# An antibody Fv against a sigma-70 region 4 domain

## The starting design and its footprint

The target was a Streptomyces protein containing an RNA polymerase sigma-70 region 4 domain, and the binder was an antibody Fv. No assay was run: all structures and binding outcomes were computational predictions, not measurements.

Target sequence: MATQDDVKKIRKDYDEALAGAEVARAKALAQAADQMPQKDIIEATGYSRETVRRIIIEGRKLLATEG

Starting design: VH: QVQLVQSGAEVKKPGSSVKVSCKASGGSISNSAIGWVRQAPGQGLEWVGSVIVKSGTTNYARKFQGRVTITADKSSNIAYMELTSLRFEDTAVYYCARAPEHFGGAPFALAAGALDVWGQGTTVTVSS VL: QSALTQPPSASGSPGQSVTISCTGTYNDVGKLVQVSWYQQHAGKVPKLMIFESSLRPSGVPDRFSGSKSGNTASLTVSGLQAEDEADYYCSSFDFLRFSVVFGGGTKLTVL

This is the structural model for those sequences.
């Protein structure tokens, strides 16, 4: 039988996986923005223009701290 | 644009089974999960379960465990939900909906992402 | 007990802002993760309005915004219009049930 601590561990691992996926997406869309127009990214993702813009800005910040 | 078209309304007797199809057009569902959500008359939305199309991995709400089977055929672009041992309280509109990989729900093994495209719904009526 | 609690109704006048809440349980396991919001007009299929708590898909007006703080997610509809009258549902993953769950829904009335 799963304990409360087991469920807390599952939740923590899930939260970390989500954060990692969000970082990866931001970097990937920022890199894509160097290779194609933003309108093509909007069409491919189905995100609003504002959502794409915000994610690209965040991705560029993340890539800059790695350089 | 991806569109989801579901099979037609069903009238079923208690104890029987129903299988609802959900065909995608205008794009592949191979990089998506297909979720099933039902809505009884005058009630809210209720999760039934999902399948990750690429892997066949399923997640079923506890109340449907043992009675529901959700599958997808990547080559035909069709997902299915089969509900067995039907009861009067299973009377509802059943929706299929797409959860693409990039609309949240990481890890995708939980099939919990946002449902961005919905089918028109299939009314299942369980009546004697 | 519903895993996600919404008020059953909300109302506002045209041009006003209305906020609909969606509250998870009180512990770390029941706190909200990624929250989606769906709009459903009477007799119609649901439409995704917000994903990942605050992001919008294409085709949703920017007067719809989402946020999440701790245990509560909020959908805010600014510049309220008559066509915003609908039922609104939040959704998230519930780790106790190990399943997607929906809130009970909020009927938004435009006065």
């Amino acid at each position: 039988m799963a304990t409360q601590d087991d469920v807390k561990k599952i939740r923590k691992d899930y939260d970390e996986a989500l954060a990692g996926a969000e970082v990866a997406r931001a970097k990937a869309l920022a890199q894509a923005a160097d290779q194609m127009p933003q309108k093509d990214i909007i069409e491919a993702t189905g995100y609003s223009r504002e959502t794409v813009r915000r994610i690209i800005i965040e991705g560029r910040k993340l890539l800059a701290t790695e350089g | 644009q991806v569109q989801l078209v579901q099979s037609g309304a069903e009238v079923k007797k208690p104890g029987s089974s129903v299988k609802v199809s959900c065909k995608a057009s205008g794009g592949s569902i191979s990089n998506s999960a297909i979720g099933w959500v039902r809505q009884a008359p005058g009630q809210g939305l209720e999760w039934v379960g999902s399948v990750i199309v690429k892997s066949g991995t399923t997640n079923y709400a506890r109340k449907f465990q043992g009675r529901v089977t959700i599958t997808a055929d990547k080559s035909s672009n069709i997902a299915y939900m089969e509900l067995t041992s039907l009861r009067f309280e299973d009377t509802a509109v059943y929706y299929c909906a797409r959860a693409p990989e990039h609309f949240g729900g990481a890890p995708f093994a939980l099939a919990a992402g946002a449902l961005d495209v919905w089918g028109q719904g299939t009314t299942v009526t369980v009546s004697s | 007990q519903s895993a996600l609690t919404q008020p059953p109704s909300a109302s506002g006048s045209p041009g006003q802002s209305v906020t609909i809440s969606c509250t998870g349980t009180y512990n770390d396991v029941g706190k909200l993760v990624q929250v989606s919001w769906y709009q459903q007009h009477a007799g119609k299929v649901p439409k995704l309005m917000i994903f990942e708590s605050s992001l919008r898909p294409s085709g949703v007006p920017d007067r719809f915004s989402g946020s999440k703080s701790g245990n509560t997610a909020s959908l805010t509809v600014s510049g309220l219009q008559a066509e915003d009258e609908a039922d609104y549902y939040c959704s998230s993953f519930d780790f106790l049930r190990f399943s997607v769950v929906f809130g009970g829904g909020t009927k938004l009335t435009v006065l």

Numbering runs sequentially along each chain and follows no antibody scheme.

The Fv spanned two patches. Along the target helix running through V7, R11, Y14 and L18 lay light-chain V29, V33 and F95 and heavy-chain A106, P107 and L110. Around the target's G46–S48 loop, heavy-chain H102 and F103 and light-chain F51 gathered at Y47, while CDR-L2 hydrogen-bonded to the loop and the helix after it. Between the patches, light-chain E52 formed a salt bridge with target R25.

Each variant was built on the baseline, the best design up to that point, and compared with it.

## CDR-H3 and the neighbouring light-chain loops

Per the model, binding after heavy-chain F103Y and light-chain V33I/P57V moved sharply downward. Heavy-chain F103 had rested against target Y47 and light-chain V33 against target R11 and Y14, while light-chain P57 only grazed the target loop. These were modest chemical changes, yet the variant had no reliable pose, so no new contacts could explain the loss.

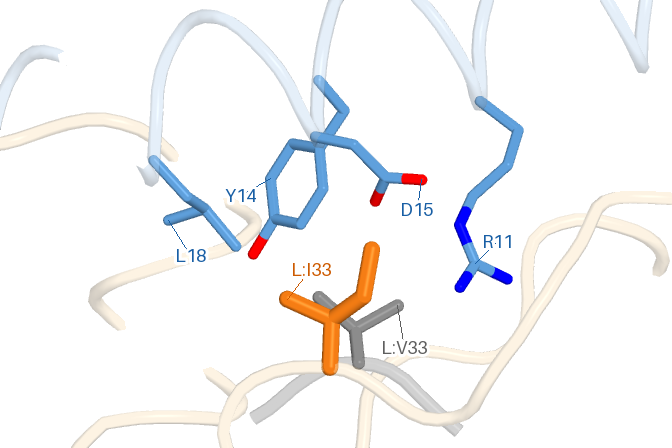
Light-chain V33I overlaid on the baseline pose, with the old side chain gray, the new one orange, and target R11, Y14, D15 and L18 blue. These views use one predicted model apiece and draw its polar contacts as dashes; the text counts only contacts that most of the models share.

Checked in silico, heavy-chain G105K with light-chain L32F/L55Y looked like a major downgrade. Light-chain L55 had leaned on target T51, and the other two positions just brushed target L18 and R11. Every replacement was larger, so crowding was plausible, but the model could not place the binder convincingly.

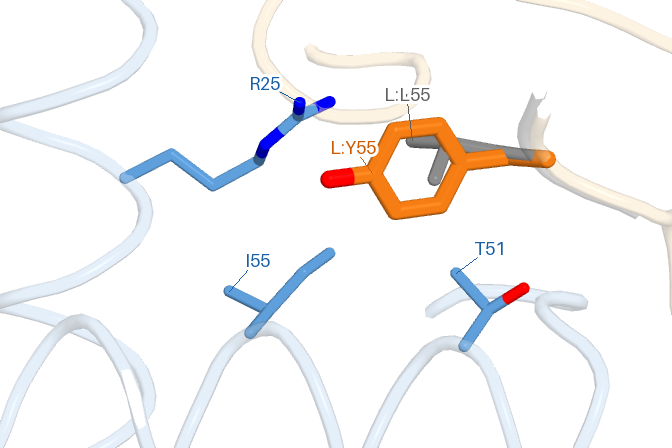
Light-chain L55Y overlaid on the baseline pose, near target R25, T51 and I55.

The predicted effect of heavy-chain F103L and light-chain S54A/S58R on binding was a reduction. Leucine removed an aromatic partner of target Y47, alanine removed a hydroxyl near target R54, and arginine brought charge to a position whose backbone had bonded to target G46. No dependable pose emerged to show which mattered.

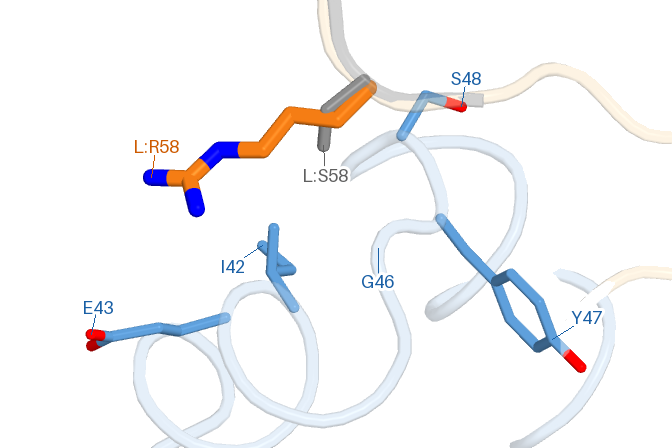
Light-chain S58R beside target I42, E43, G46, Y47 and S48.

With heavy-chain L110I and light-chain D28Y/E52R, the binder was expected to hold the target far less avidly. Light-chain E52 had sat near target E22, a like charge, but had also paired with target R25, which arginine would probably repel. The other edits reshaped a contact with target Y14 and removed an acid near target R11. The pose was too uncertain to separate these effects.

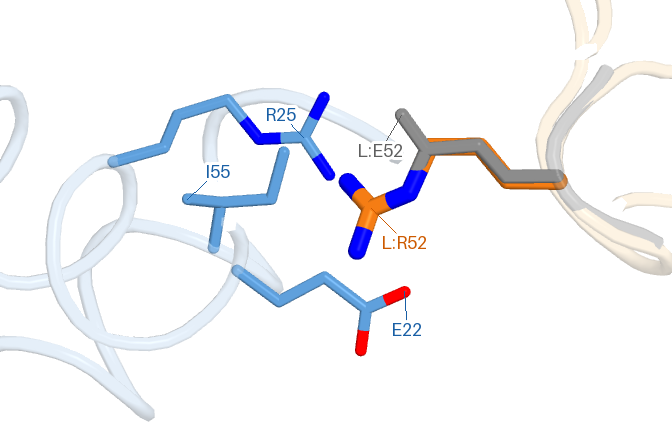
Light-chain E52R overlaid on the baseline pose, with target E22, R25 and I55.

Modelled binding after heavy-chain F103Y/A106G and light-chain L96V fell steeply. Glycine removed the methyl group that had touched target L18 and may have loosened CDR-H3. Tyrosine added a hydroxyl beside target Y47, and valine shortened a marginal contact with target V7. The binder found no convincing position.

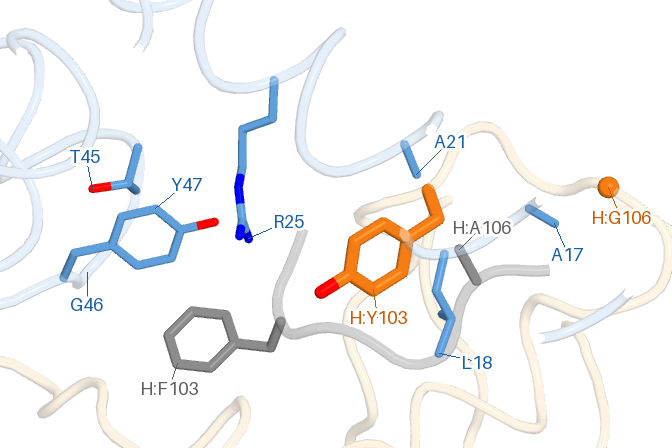
Heavy-chain F103Y/A106G overlaid on the baseline pose, near target A17, L18, A21, R25 and T45–Y47.

## Around target Y47 and S48

In silico, light-chain F51V/R56H looked like a large step down. Light-chain F51, a framework residue, had lain against target Y47, and valine offered much less surface. Light-chain R56 had bonded through its backbone to target S48 and T51 and formed a salt bridge with target E50. No trustworthy pose showed what survived.

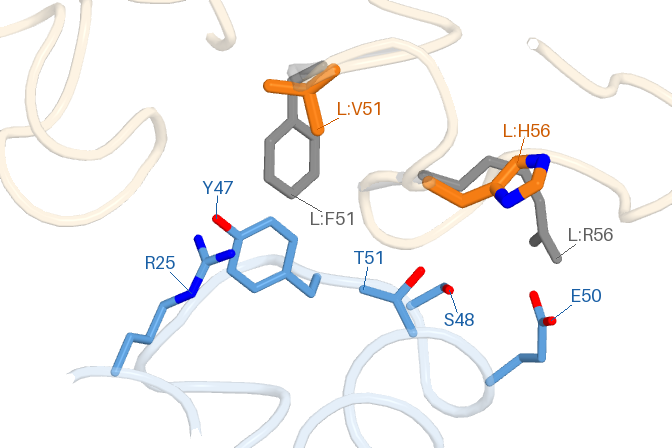
Light-chain F51V/R56H with target R25, Y47, S48, E50 and T51.

The computed effect of heavy-chain G105Y and light-chain F51Y/R56Y was a severe reduction in binding, again without a usable pose. Light-chain position 51 stayed aromatic this time, but rings also replaced the arginine at the target loop and a glycine near target L18. Keeping a ring at position 51 was not enough in this combination.

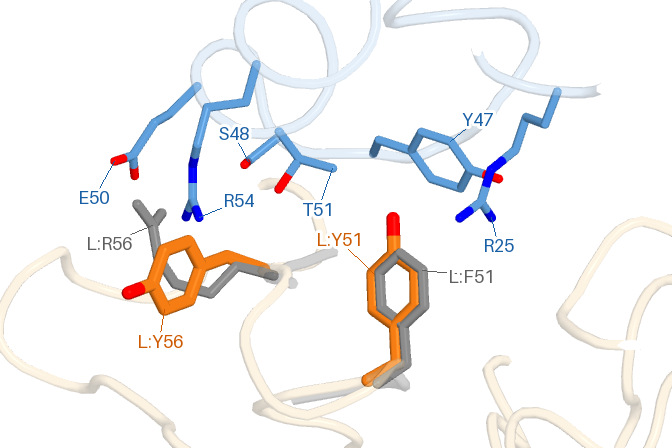
Light-chain F51Y/R56Y overlaid on the baseline pose, among target R25, Y47, S48, E50, T51 and R54.

With heavy-chain F103L and light-chain V33L/P57A, the binder was predicted to bind much less avidly. These were the three positions of the first variant, so both patches changed together. Leucine kept light-chain position 33 hydrophobic beside target R11 and Y14, while losing the proline may have relaxed CDR-L2. The unresolved pose left the cause open.

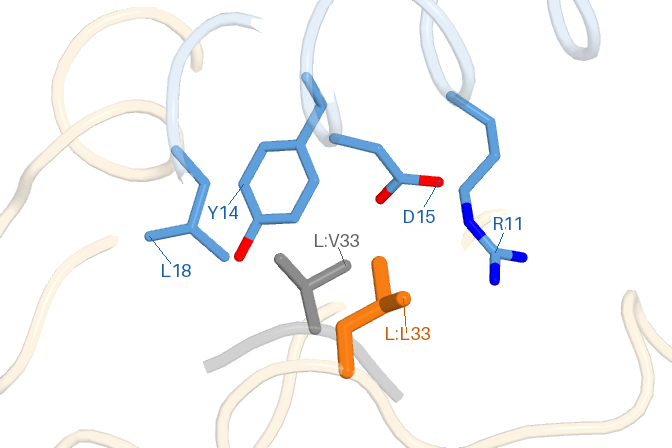
Light-chain V33L beside target R11, Y14, D15 and L18.

## CDR-L1 and its partners across the interface

Per the model, binding after heavy-chain G105D and light-chain V29Y dropped a long way. Light-chain V29 had nestled against target V7 and K8, its backbone bonded to target R11. Aspartate put a charge near hydrophobic target L18 and removed glycine's backbone freedom. The model settled on no clear arrangement.

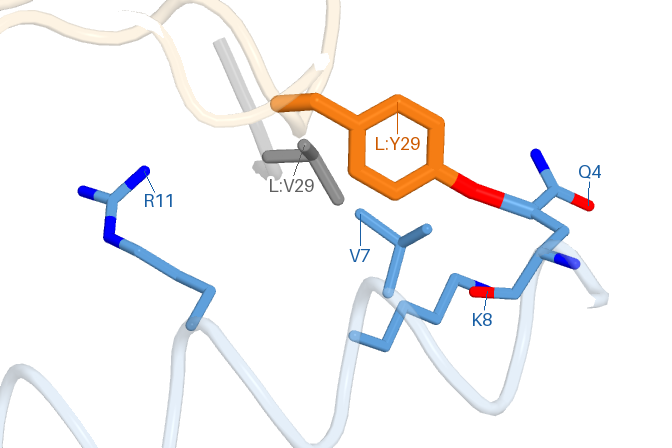
Light-chain V29Y near target Q4, V7, K8 and R11.

Checked in silico, heavy-chain L110W with light-chain V29Y looked like a wash, and the baseline stayed. Tryptophan touched target Y14 as leucine had. Tyrosine lay along target K8 and R11, giving up the V7 contact and the backbone bond. A ring could therefore fit at light-chain position 29, which cast suspicion on heavy-chain G105D in the previous variant, although the tryptophan might have compensated here.

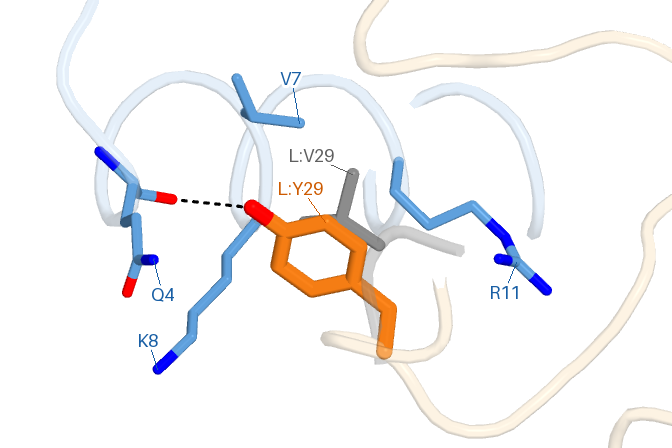
Light-chain V29Y in this variant, with target Q4, V7, K8 and R11.

The predicted effect of light-chain D28Q/S58A was a large reduction in binding. Glutamine neutralised an acid that had scarcely reached target R11, and alanine could in principle have kept the backbone bond to target G46. The old contacts did not explain so large a loss, and there was no reliable new pose.

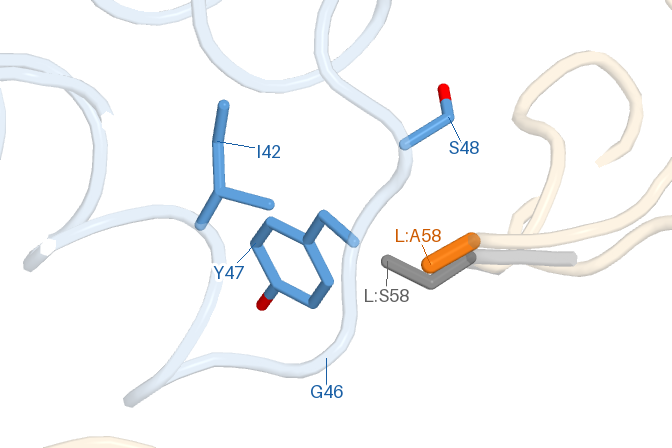
Light-chain S58A overlaid on the baseline pose, beside target I42, G46, Y47 and S48.

With light-chain G30K/P57R, the binder was expected to bind far more weakly, and it could not be placed with confidence. The original residues had only skimmed target R11 and the G46–S48 loop. Glycine and proline often set a loop's shape, so their value may have been structural.

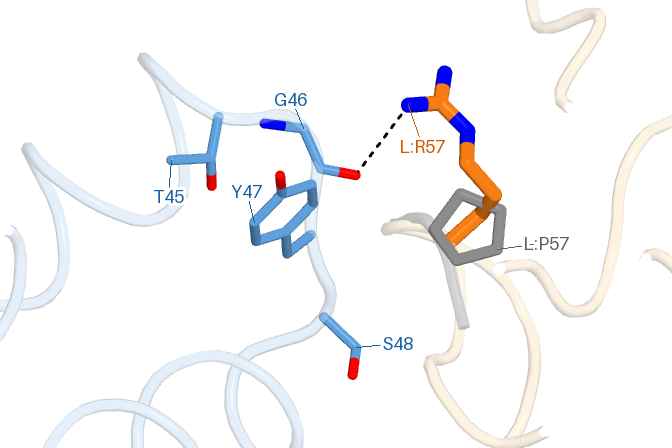
Light-chain P57R next to target T45, G46, Y47 and S48.

Modelled binding after heavy-chain H102F and light-chain K31I moved far downward, with no credible pose. Heavy-chain H102 had fitted against target T45 and Y47, bonding to the T45 backbone and, through its own backbone, to target R25 and Y47. Phenylalanine kept a ring but lacked the hydrogen-bonding nitrogens. Branched isoleucine may also have disturbed the light-chain backbone bond to target R11.

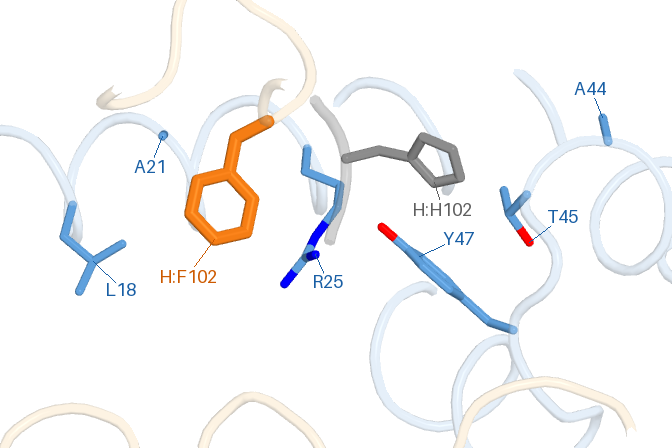
Heavy-chain H102F among target L18, A21, R25, A44, T45 and Y47.

In silico, heavy-chain H102Y/F103W with light-chain K31Y looked like a steep downgrade. Two adjacent rings at target Y47 grew larger, and another replaced the lysine near target R11. Tyrosine can hydrogen-bond, but its hydroxyl lies farther out than histidine's nitrogens. Poor fit was a reasonable guess, though the pose was too doubtful to confirm it.

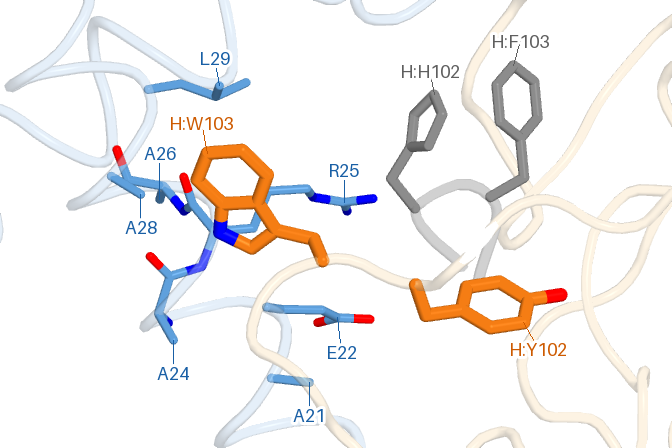
Heavy-chain H102Y/F103W overlaid on the baseline pose, with target A21, E22, A24, R25, A26, A28 and L29.

The computed effect of light-chain V29W/V33D on binding was an improvement, and this variant became the baseline. Tryptophan kept the contacts with target V7 and K8, though the backbone bond to R11 went. Aspartate stayed against target Y14 and added a hydrogen bond to it. A broad ring could cover more of the helix, and an acid could engage polar groups that valine could not, but neither edit was tested alone.

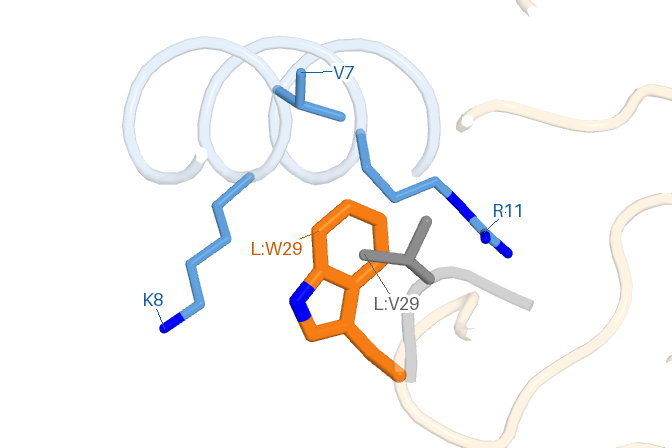
Light-chain V29W with target V7, K8 and R11, the previous binder overlaid on the new pose.

## CDR-L2, CDR-H3 and the target loop

With light-chain R56T/S58Y/F98H, the binder was predicted to bind more avidly, and all three edits joined the baseline. Threonine kept the backbone bonds to target S48 and T51 and added side-chain bonds to both. The arginine's salt bridge to target E50 had already been absent from the baseline. Tyrosine preserved the backbone bond to target G46 and reached hydrophobic I42. Histidine made no lasting contact where phenylalanine had grazed target I10.

Elsewhere, light-chain D33 traded its bond to target Y14 for a salt bridge with R11, and heavy-chain A106 regained target L18. Heavy-chain P107 lost target Y14, and light-chain K31 lost its bond to target R11. The fuller grip on the loop plausibly helped, but the credit belonged to the set.

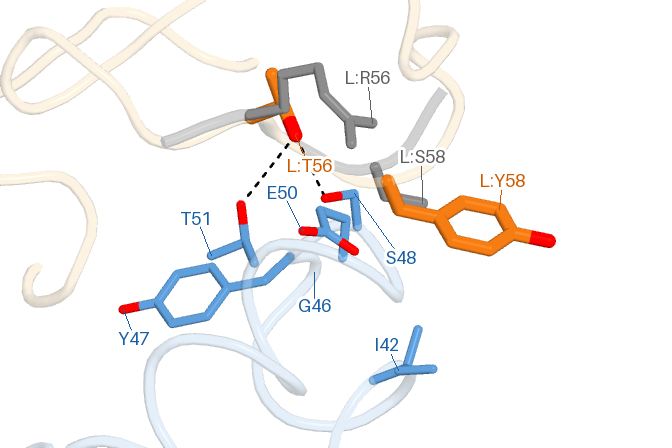
Light-chain R56T/S58Y with target I42, G46, Y47, S48, E50 and T51.

Per the model, binding after heavy-chain H102Y and light-chain D33Y/L55S moved sharply downward. The heavy-chain tyrosine kept contact with target Y47 but lost histidine's hydrogen bonds and its hold on T45. Light-chain Y33 touched target L18 and bonded to Y14, but gave up the R11 salt bridge. Light-chain S55 stayed against target T51 and bonded to R54, while light-chain S54 lost its backbone bond there. The new contacts apparently could not replace the polar anchors.

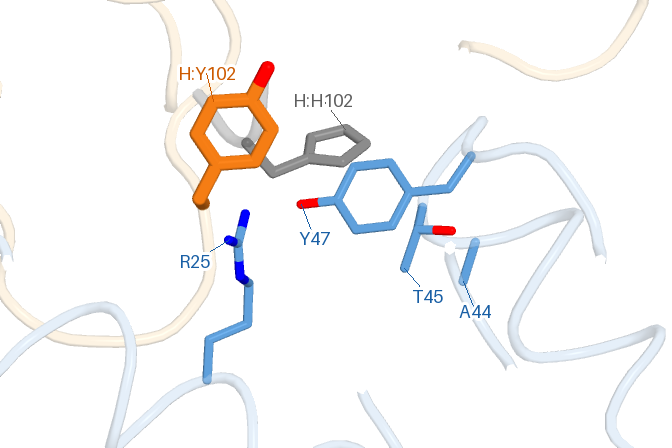
Heavy-chain H102Y beside target R25, A44, T45 and Y47.

Checked in silico, heavy-chain F108Y/A109G with light-chain F51R looked like a major downgrade. The pose shifted. The ring at heavy-chain position 108 left target Y14 and A17 for I10, and glycine lost alanine's faint touch on Y14. Arginine still met target Y47, but brought positive charge near R25. CDR-L1 gained hydrogen bonds to target R11 and Y14, yet unedited heavy-chain H102 let go of target R25 and T45, which may have been the greater cost.

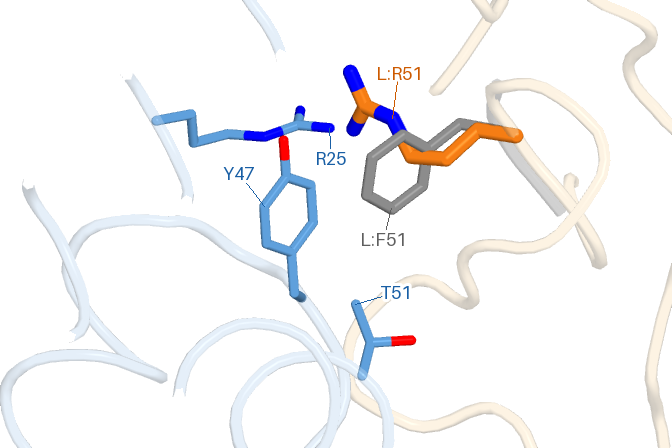
Light-chain F51R with target R25, Y47 and T51.

## The complex as a whole

The best design carried light-chain V29W/V33D/R56T/S58Y/F98H and an unchanged heavy chain. It was predicted to bind far better than the start, with moderate confidence in the modelled interface.

Final design: VH: QVQLVQSGAEVKKPGSSVKVSCKASGGSISNSAIGWVRQAPGQGLEWVGSVIVKSGTTNYARKFQGRVTITADKSSNIAYMELTSLRFEDTAVYYCARAPEHFGGAPFALAAGALDVWGQGTTVTVSS VL: QSALTQPPSASGSPGQSVTISCTGTYNDWGKLDQVSWYQQHAGKVPKLMIFESSLTPYGVPDRFSGSKSGNTASLTVSGLQAEDEADYYCSSFDFLRHSVVFGGGTKLTVL

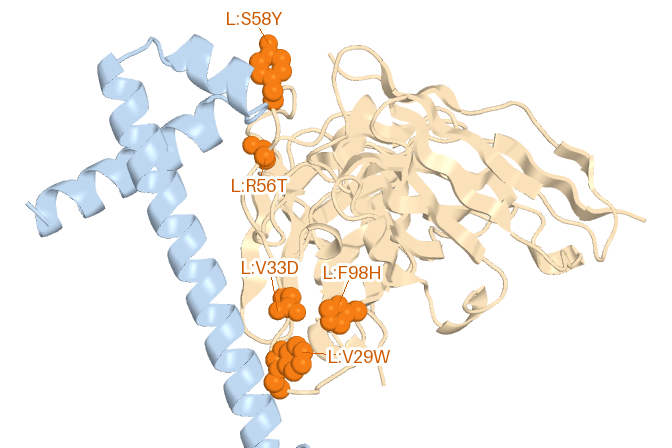
The final complex, with the target pale blue, the binder pale orange, and side chains that differ from the start as orange spheres.

## What this target wants

On the target's V7–L18 helix, the predictions favored aromatic cover with a well-placed acid. Light-chain W29 lay on target V7 and R11, light-chain F95 on target I10 and Y14, and heavy-chain F108 on target Y14 and A17. Light-chain D33 paired with target R11 despite nearby D15, and light-chain E52 with target R25 despite nearby E22.

At the target loop, they favored histidine at heavy-chain 102 and phenylalanines at heavy-chain 103 and light-chain 51, all around Y47. CDR-L2 did best with its backbone bonds to target G46 and S48 intact, a short hydroxyl side chain at 56, and a tyrosine at 58 reaching target I42.

The predictions argued against replacing the binder residues around target Y47, removing the acids that face the target's arginines, or changing heavy-chain G105 and light-chain P57. Every variant combined edits, so these preferences remain inferences about individual positions.